# Redesigning a minibinder against a Burkholderiales zinc ribbon domain-containing protein

The starting design is a minibinder of 79 residues and three helices, modelled against a zinc ribbon domain-containing protein from Burkholderiales, possibly just one domain of it.

Target sequence: MAVGIAAVVSCMGGESKPGASEKTPEQLAAEEAACKADLQCWGDKNLIRATFACVPEVERQAKYSHKWIDGTLEPKFERFRWANKEHSVLTYLGDKVQFQNGFGAYQNVSYQCDYDPVAGKVLAVRTAAGRL

Starting binder: DDDDDDERRRLLDDDEVIDLKKNKKRRLIVIVAALLQIAYRYYKKLKKKNGGKDDDEDEEILEYLIEIAEELVEKILNN

Predicted starting complex, target first:
């Protein structure tokens, strides 16, 4: 498993000439800062880490059983917004889980996950009955 | 009309919400995320078939896979 993934990274590590790309440490820092200020960029960049961090916390909100109803190529978090722009904290949103109620029936649940990419932590999760 | 706007105050967060399905780059990122999930599930399935148990190695493998996925995402975003 890891070997195949490493091979992909190696292929991507091509031989770009540093002079041709002109990416100094200062330019890389400026690009990172620009991305952190741009909701689309920051949310897209952090979607994967946020998803893996947030999913267990959403699951822990279920009093009984849960089941995910997302499709194979469907993200569990389809939307995002700022939770706190000054601190680069995002809220990721989804509605692809069902929680079992006290009568055994599964009900659709929407969820919001406040994720801090700088700290690498989930700050809060909120759930509500229904879909987004 | 002002009551609904004030109380709702909506936070304007709804107005700034980004939808992952409306952009080709985001669709590619979602595909990368899905492939990561498939790869990780396959790793866990093989580990279980070989008698392995959930342990700290699983988190190390996941972090490695996420790092690779994030490099791909960076290239998608900078394309």

The loop after the binder's first helix pairs backbone to backbone with the target strand carrying Glu78 and Phe80. The second and third helices lie against the target's Asp44, Lys45, Ile48, Arg49 and Phe52. All structures and changes in binding described here come from computation, not experiment. Substitutions always refer to the binder.

## I18V and L62Y

What happens when loop residue Ile18, touching the target's Leu39, Gln40 and Phe80, shrinks to valine, while Leu62, on the target's Phe52, becomes tyrosine?

The mutant ranks worse than the starting design, which remains the current lead. Both new residues keep the old partners, though the pose shifts. The contacts do not reveal which substitution is responsible.

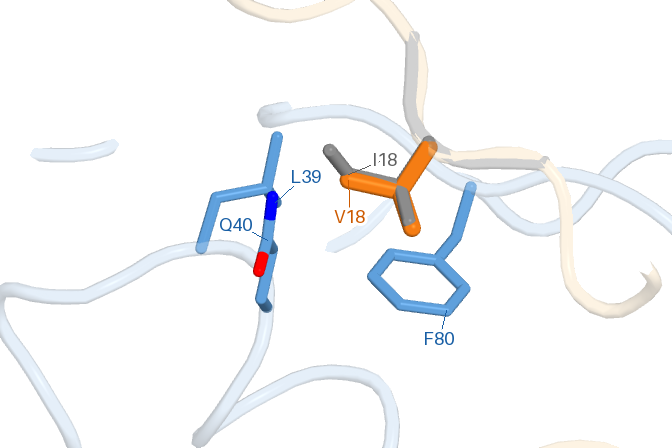
I18V beside the target's Leu39, Gln40 and Phe80, with the old side chain gray, the new one orange and target residues blue. Dashes in these pictures mark polar contacts in a single prediction; the description keeps to bonds found in a majority of the models.

## Q37G and E70W

Binder Gln37 grazes the target's Phe52 and Lys76, and binder Glu70 forms a salt bridge with Arg49. How do glycine and tryptophan fare in their places?

The predicted effect is negative. Trp70 lies on the target's Asp44 and Lys45, which binder Leu77 leaves as the pose moves. Losing the salt bridge may hurt, as may putting flexible glycine in a helix.

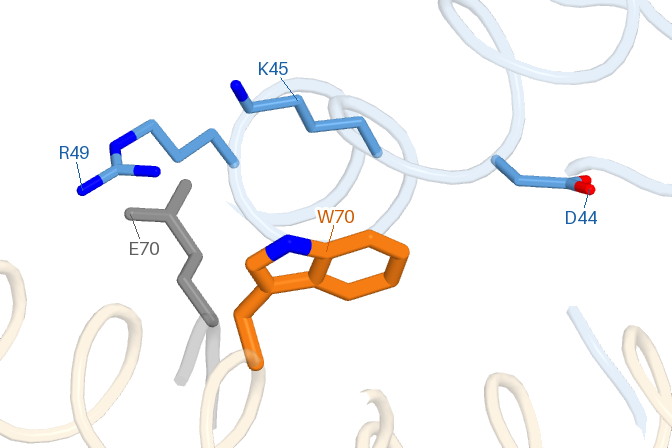
E70W with the target's Asp44, Lys45 and Arg49.

## I18L and A33N

What if Ile18, backbone-bonded to the target's Phe80, becomes leucine, and Ala33, resting on the target's Ile48, becomes asparagine?

This pair is predicted to improve binding and becomes the current lead. The loop slides along the strand: binder Leu18 now pairs with Glu78 and reaches Pro75, while binder Glu16 takes over the bond to Phe80. Asn33 adds a hydrogen bond to the target's Thr51. Either change could explain the gain.

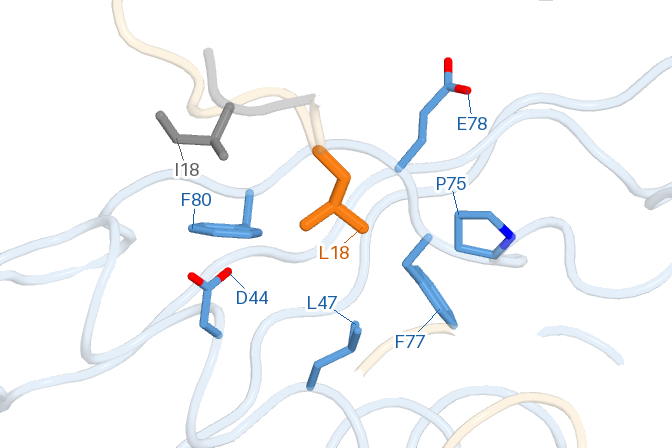
I18L, with the old binder laid onto the new pose, near the target's Pro75, Glu78 and Phe80.

## L12E and D14S

In the binder's first helix, Leu12 and Asp14 only brush the target's Arg79 and Arg81, respectively. Does swapping them for glutamate and serine matter?

The mutant ranks worse than the current lead. Neither new residue holds a steady contact, and salt bridges appear elsewhere, so the contacts leave the decline unexplained.

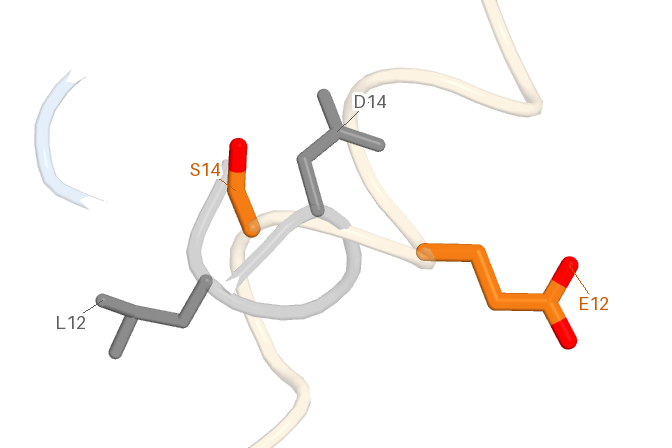
D14S and L12E, with the old binder laid onto the new pose and no target residue close enough to draw.

## V17I and I29E

Binder Val17 sits against the target's Arg79, and binder Ile29 against Asp44. What do isoleucine and glutamate, respectively, do here?

They are predicted to be severely damaging, and the binder no longer has a reliable placement. Repulsion between Glu29 and the target's Asp44 is plausible, though V17I may contribute.

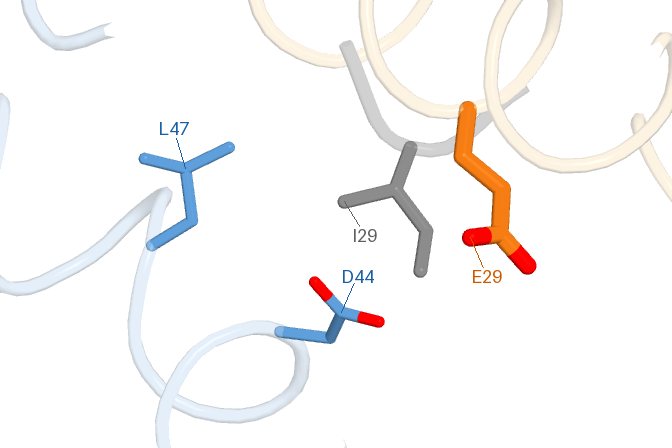
I29E near the target's Asp44 and Leu47.

## N33S and V73A

What follows from shortening both Asn33, which meets the target's Ile48 and Thr51, and Val73, which skims the target's Asp44, Lys45 and Ile48?

The mutant ranks far worse. Ser33 loses the hydrogen bond, both new residues make only faint contact, and the binder's Glu74 and Leu77 release Lys45. The smaller side chains probably leave the interface underfilled.

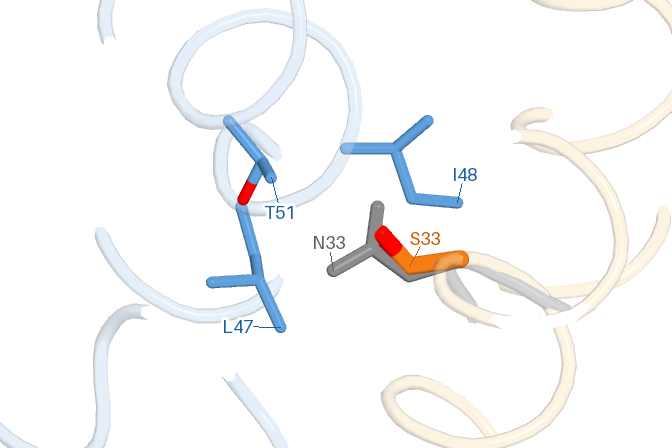
N33S with the target's Leu47, Ile48 and Thr51.

## L11M and E16Y

Binder Leu11 has no steady partner, while binder Glu16 touches the target's Leu39, Gln40 and Phe80. How does the design respond to methionine and tyrosine there?

These substitutions are expected to reduce affinity. Met11 stays unengaged. Tyr16 preserves the packing and backbone pairing but lacks glutamate's hydrogen bond to Gln40, a possible cost.

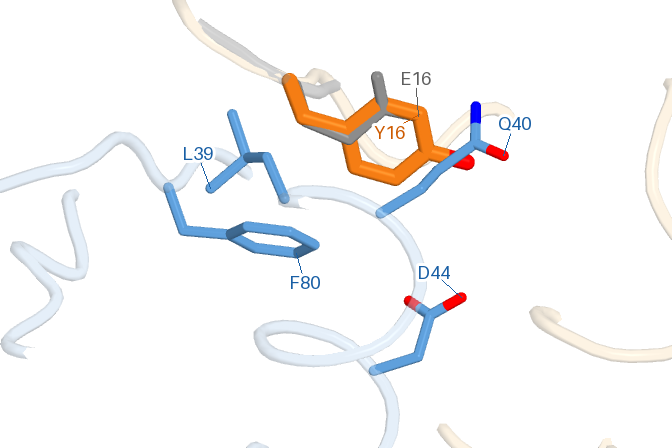
E16Y among the target's Leu39, Gln40, Asp44 and Phe80.

## L12Y and I29V

What comes of enlarging Leu12, at the fringe of the target's Arg79, while trimming Ile29, which rests on the target's Asp44?

Binding is predicted to be impaired. Tyr12 finds no lasting partner, and Val29 scarcely reaches the target's Asp44 and Leu47. Isoleucine's extra carbon may be needed to span the gap.

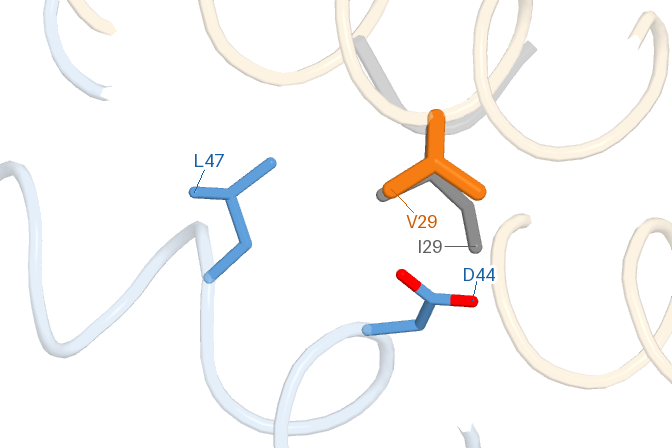
I29V beside the target's Asp44 and Leu47.

## E16A and E63M

Binder Glu16 hydrogen-bonds to the target's Gln40, and binder Glu63 pairs with Arg49. What is the effect of replacing these acids with alanine and methionine?

It is predicted to be negative. Ala16 keeps the backbone pairing but, like tyrosine, loses the bond to Gln40. Uncharged Met63 only grazes Arg49. Either missing polar interaction could account for the drop.

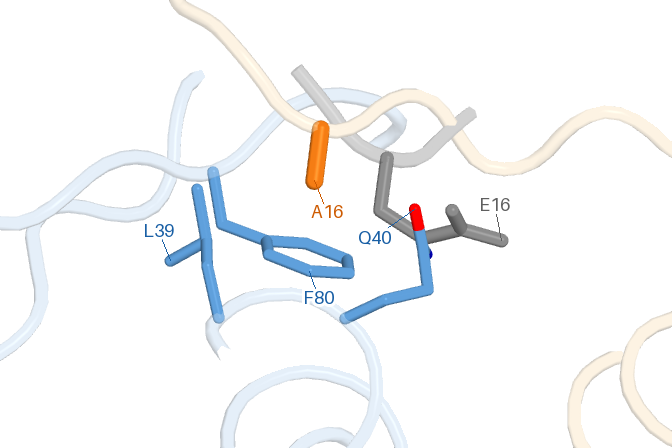
E16A with the target's Leu39, Gln40 and Phe80.

## L18V and I31F

Suppose Leu18, on the target's Pro75, Glu78 and Phe80, becomes valine, and the unengaged Ile31 becomes phenylalanine. Where does the mutant rank?

It ranks worse, although Phe31 reaches the target's Leu73. Val18 returns to the original pairing with the target's Phe80. Valine and isoleucine both branch near the backbone, which may favor that alignment over the one leucine adopts.

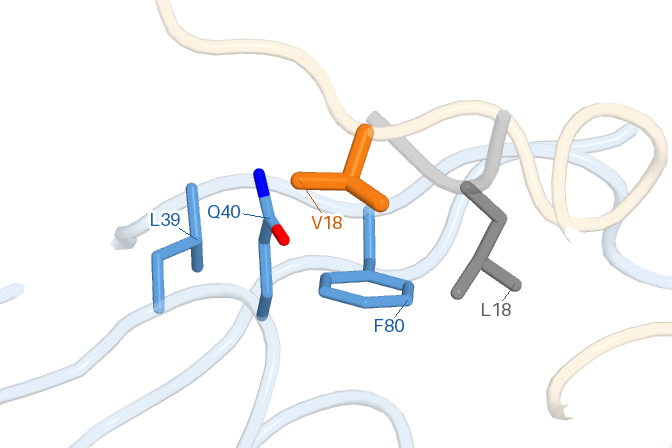
L18V, with the old binder laid onto the new pose, near the target's Leu39, Gln40 and Phe80.

## D4L and N23S

Neither Asp4 in the binder's first helix nor Asn23 in its loop steadily touches the target. What do leucine and serine change?

The pair is predicted to be advantageous and is carried forward as the current lead. Both positions remain out of contact. Binder Lys22 gains a hydrogen bond to the target's Gln40, so the benefit may be indirect, but its cause is unclear.

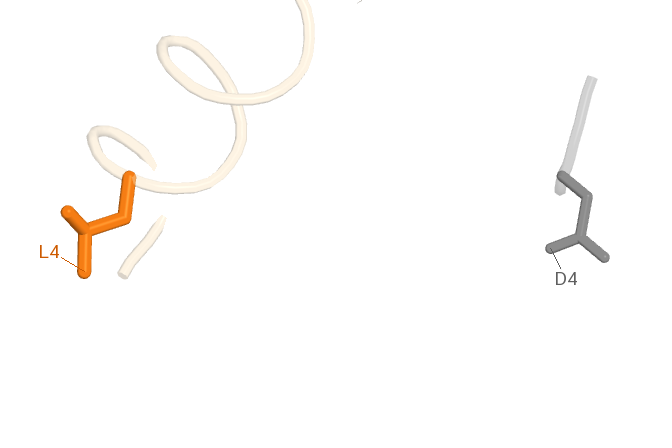
D4L, with the old binder laid onto the new pose and no target residue within drawing range.

## D15E and L36V

Binder Asp15 forms salt bridges with the target's Arg79 and Arg81, and binder Leu36 leans on Phe52. What if the acid grows and the leucine shrinks?

The mutant is expected to enhance affinity and takes over as the current lead. Glu15 keeps both bridges and adds packing against Arg79, while Val36 still meets Phe52. The binder's Gln37 now hydrogen-bonds to Lys76, and its Ala69 settles on Ile48. Longer reach in the loop or a closer helix fit could be responsible.

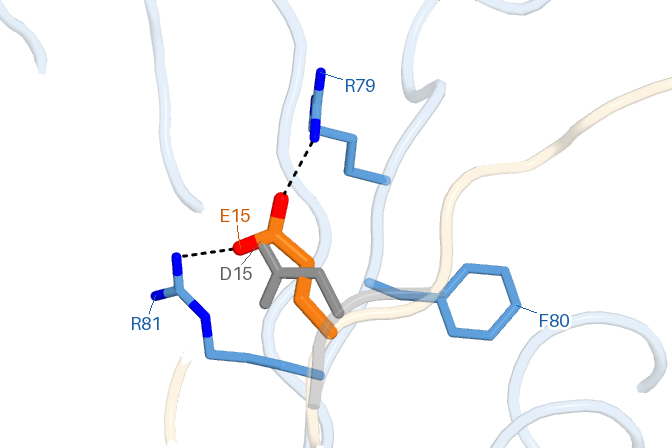
D15E with the target's Arg79, Phe80 and Arg81.

## D2E and E7F

Near the binder's amino terminus, Asp2 and Glu7 have no steady target contacts. How do glutamate and phenylalanine compare?

The mutant ranks worse. Glu2 remains free, but the pose shifts and Phe7 lands on another target patch, including Tyr111, Arg126 and Leu132. Binder Glu15 loses both salt bridges, which may outweigh the new packing.

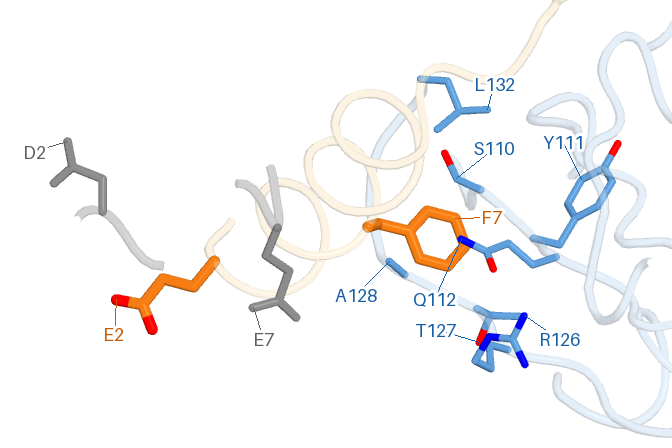
E7F and D2E, with the old binder laid onto the new pose, and target residues including Tyr111, Arg126 and Leu132.

## N33I and Q37I

In the current lead, Asn33 touches just the target's Ile48, while Gln37 meets the target's Phe52 and hydrogen-bonds to Lys76. What does isoleucine at both positions do?

It is predicted to be tolerated, ranking about the same, so the current lead stays. Ile33 spreads across the target's Leu47, Ile48 and Phe52, and Ile37 retains only Phe52. Added hydrophobic contact may offset the lost hydrogen bond.

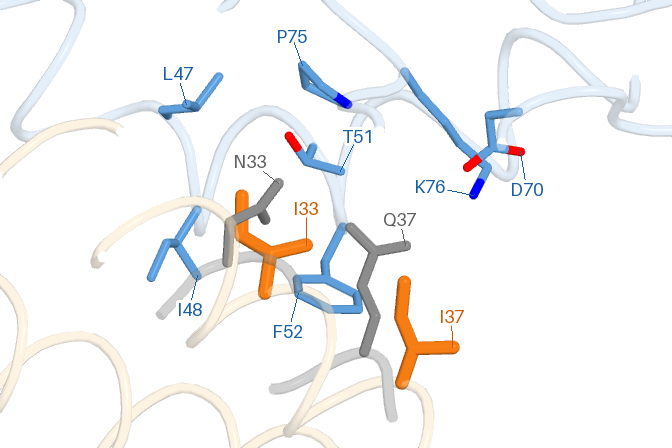
N33I and Q37I with target residues including Leu47, Ile48, Phe52 and Lys76.

## V36I and A69I

Binder Val36 rests on the target's Phe52, and binder Ala69 on Ile48. What happens when both grow to isoleucine?

The predicted effect is strongly negative. Ile36 holds Phe52, but Ile69 hardly meets Ile48, and the binder's Val73 and Leu77 leave Lys45. Since similarly sized leucine fitted at position 36 earlier, crowding at 69 is the likelier cause.

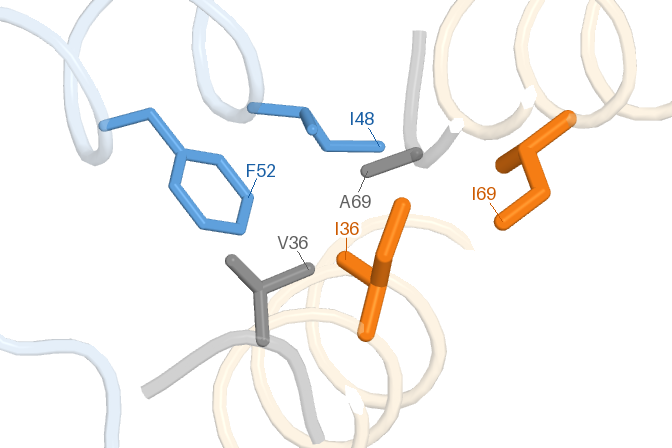
V36I and A69I beside the target's Ile48 and Phe52.

## I66Y and V73Q

On the binder's third helix, Ile66 contacts the target's Arg49 and Phe52, and Val73 contacts Lys45. How do the larger tyrosine and glutamine fare?

The mutant ranks far worse. Gln73 gains a hydrogen bond to the backbone of the target's Lys45, but Tyr66 trades Arg49 for Ile48, and binder Glu63 loses its salt bridge. The added bulk may disturb the fit around Arg49.

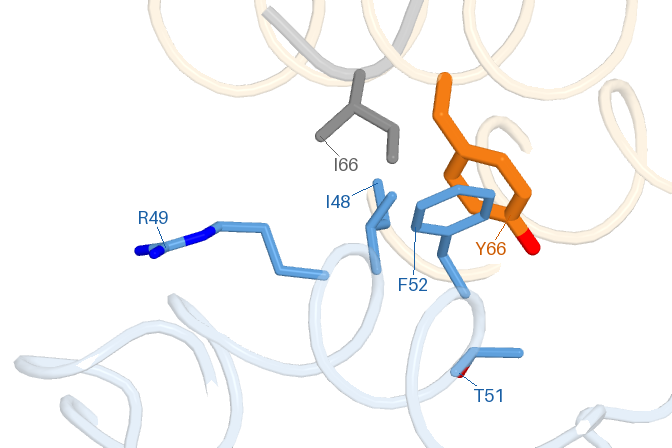
I66Y with the target's Ile48, Arg49, Thr51 and Phe52.

## I29K and L62Y

What if Ile29, against the target's Asp44, becomes lysine, while Leu62, against the target's Phe52, becomes tyrosine?

Together they are predicted to impair binding greatly. Lys29 touches the target's Asp44 and Lys45 without forming a salt bridge, and Tyr62 hydrogen-bonds to the backbone of Ile48. The binder's Val32, Ala34 and Val36 all lose contacts, suggesting that one or both substitutions unseat the second helix.

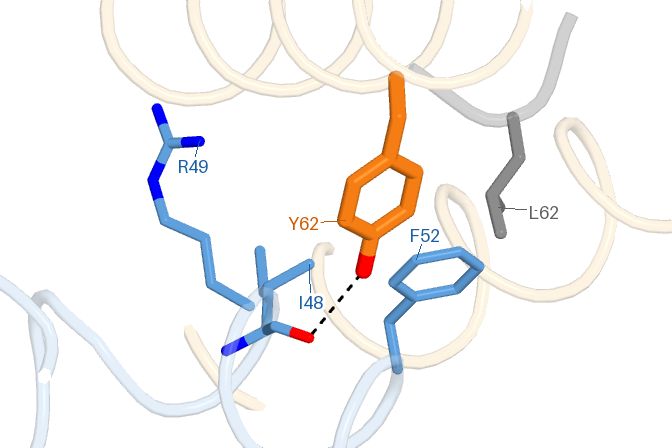
L62Y near the target's Ile48, Arg49 and Phe52.

## R26Q and I66Q

Binder Arg26 forms a salt bridge with the target's Asp44, and binder Ile66 lies across Arg49 and Phe52. How does glutamine serve in both places?

It is expected to reduce affinity sharply, and no dependable bound pose emerges. The mutant removes a charge pair and a hydrophobic contact at once, and either loss might be decisive.

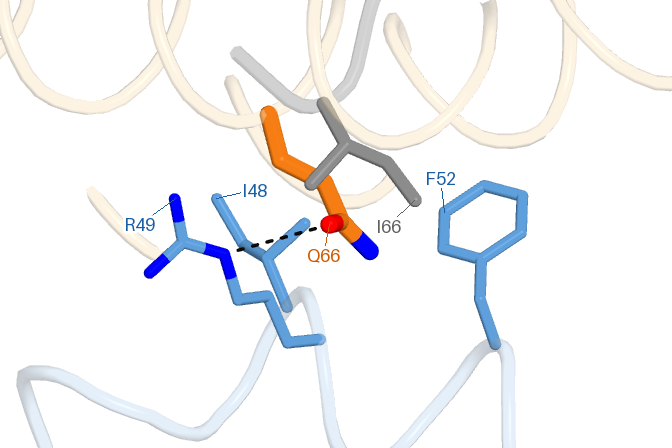
I66Q with the target's Ile48, Arg49 and Phe52.

## What the predictions favor against this target

The best design carries D4L, D15E, I18L, N23S, A33N and L36V. It ranks far better than the start, with a confidently predicted interface.

Final binder: DDDLDDERRRLLDDEEVLDLKKSKKRRLIVIVNALVQIAYRYYKKLKKKNGGKDDDEDEEILEYLIEIAEELVEKILNN

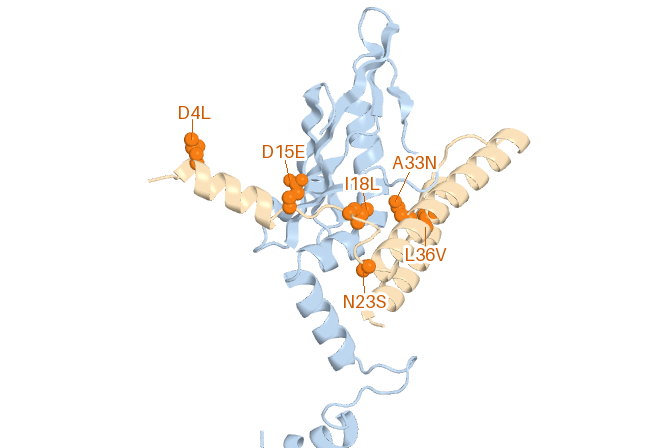
The whole final complex, target pale blue and binder pale orange, with side chains that differ from the start as orange spheres.

Substitutions came in pairs, so individual preferences remain inferences. Along the target's strand, the predictions favor a backbone-paired binder loop, with Glu15 facing Arg79 and Arg81, Glu16 beside Gln40 and Phe80, and Leu18 against Pro75 and Glu78.

Around the target's Ile48 and Phe52, they favor closely fitted aliphatic side chains: the binder's Val32, Val36, Leu62, Ile66 and small Ala69. Binder position 33 accepts medium-sized asparagine or isoleucine. The binder's Ile29 and Val73 suit the surfaces of Asp44 and Lys45. Complementary charges complete the interface, with binder Arg26 meeting Asp44, binder Glu63 and Glu70 meeting Arg49, and binder Glu74 meeting Lys45.

The predictions argue against charge or a shorter side chain at binder position 29, valine at 18, tyrosine at 62 or 66, extra bulk at 69, and giving up established salt bridges, even in exchange for new contacts elsewhere.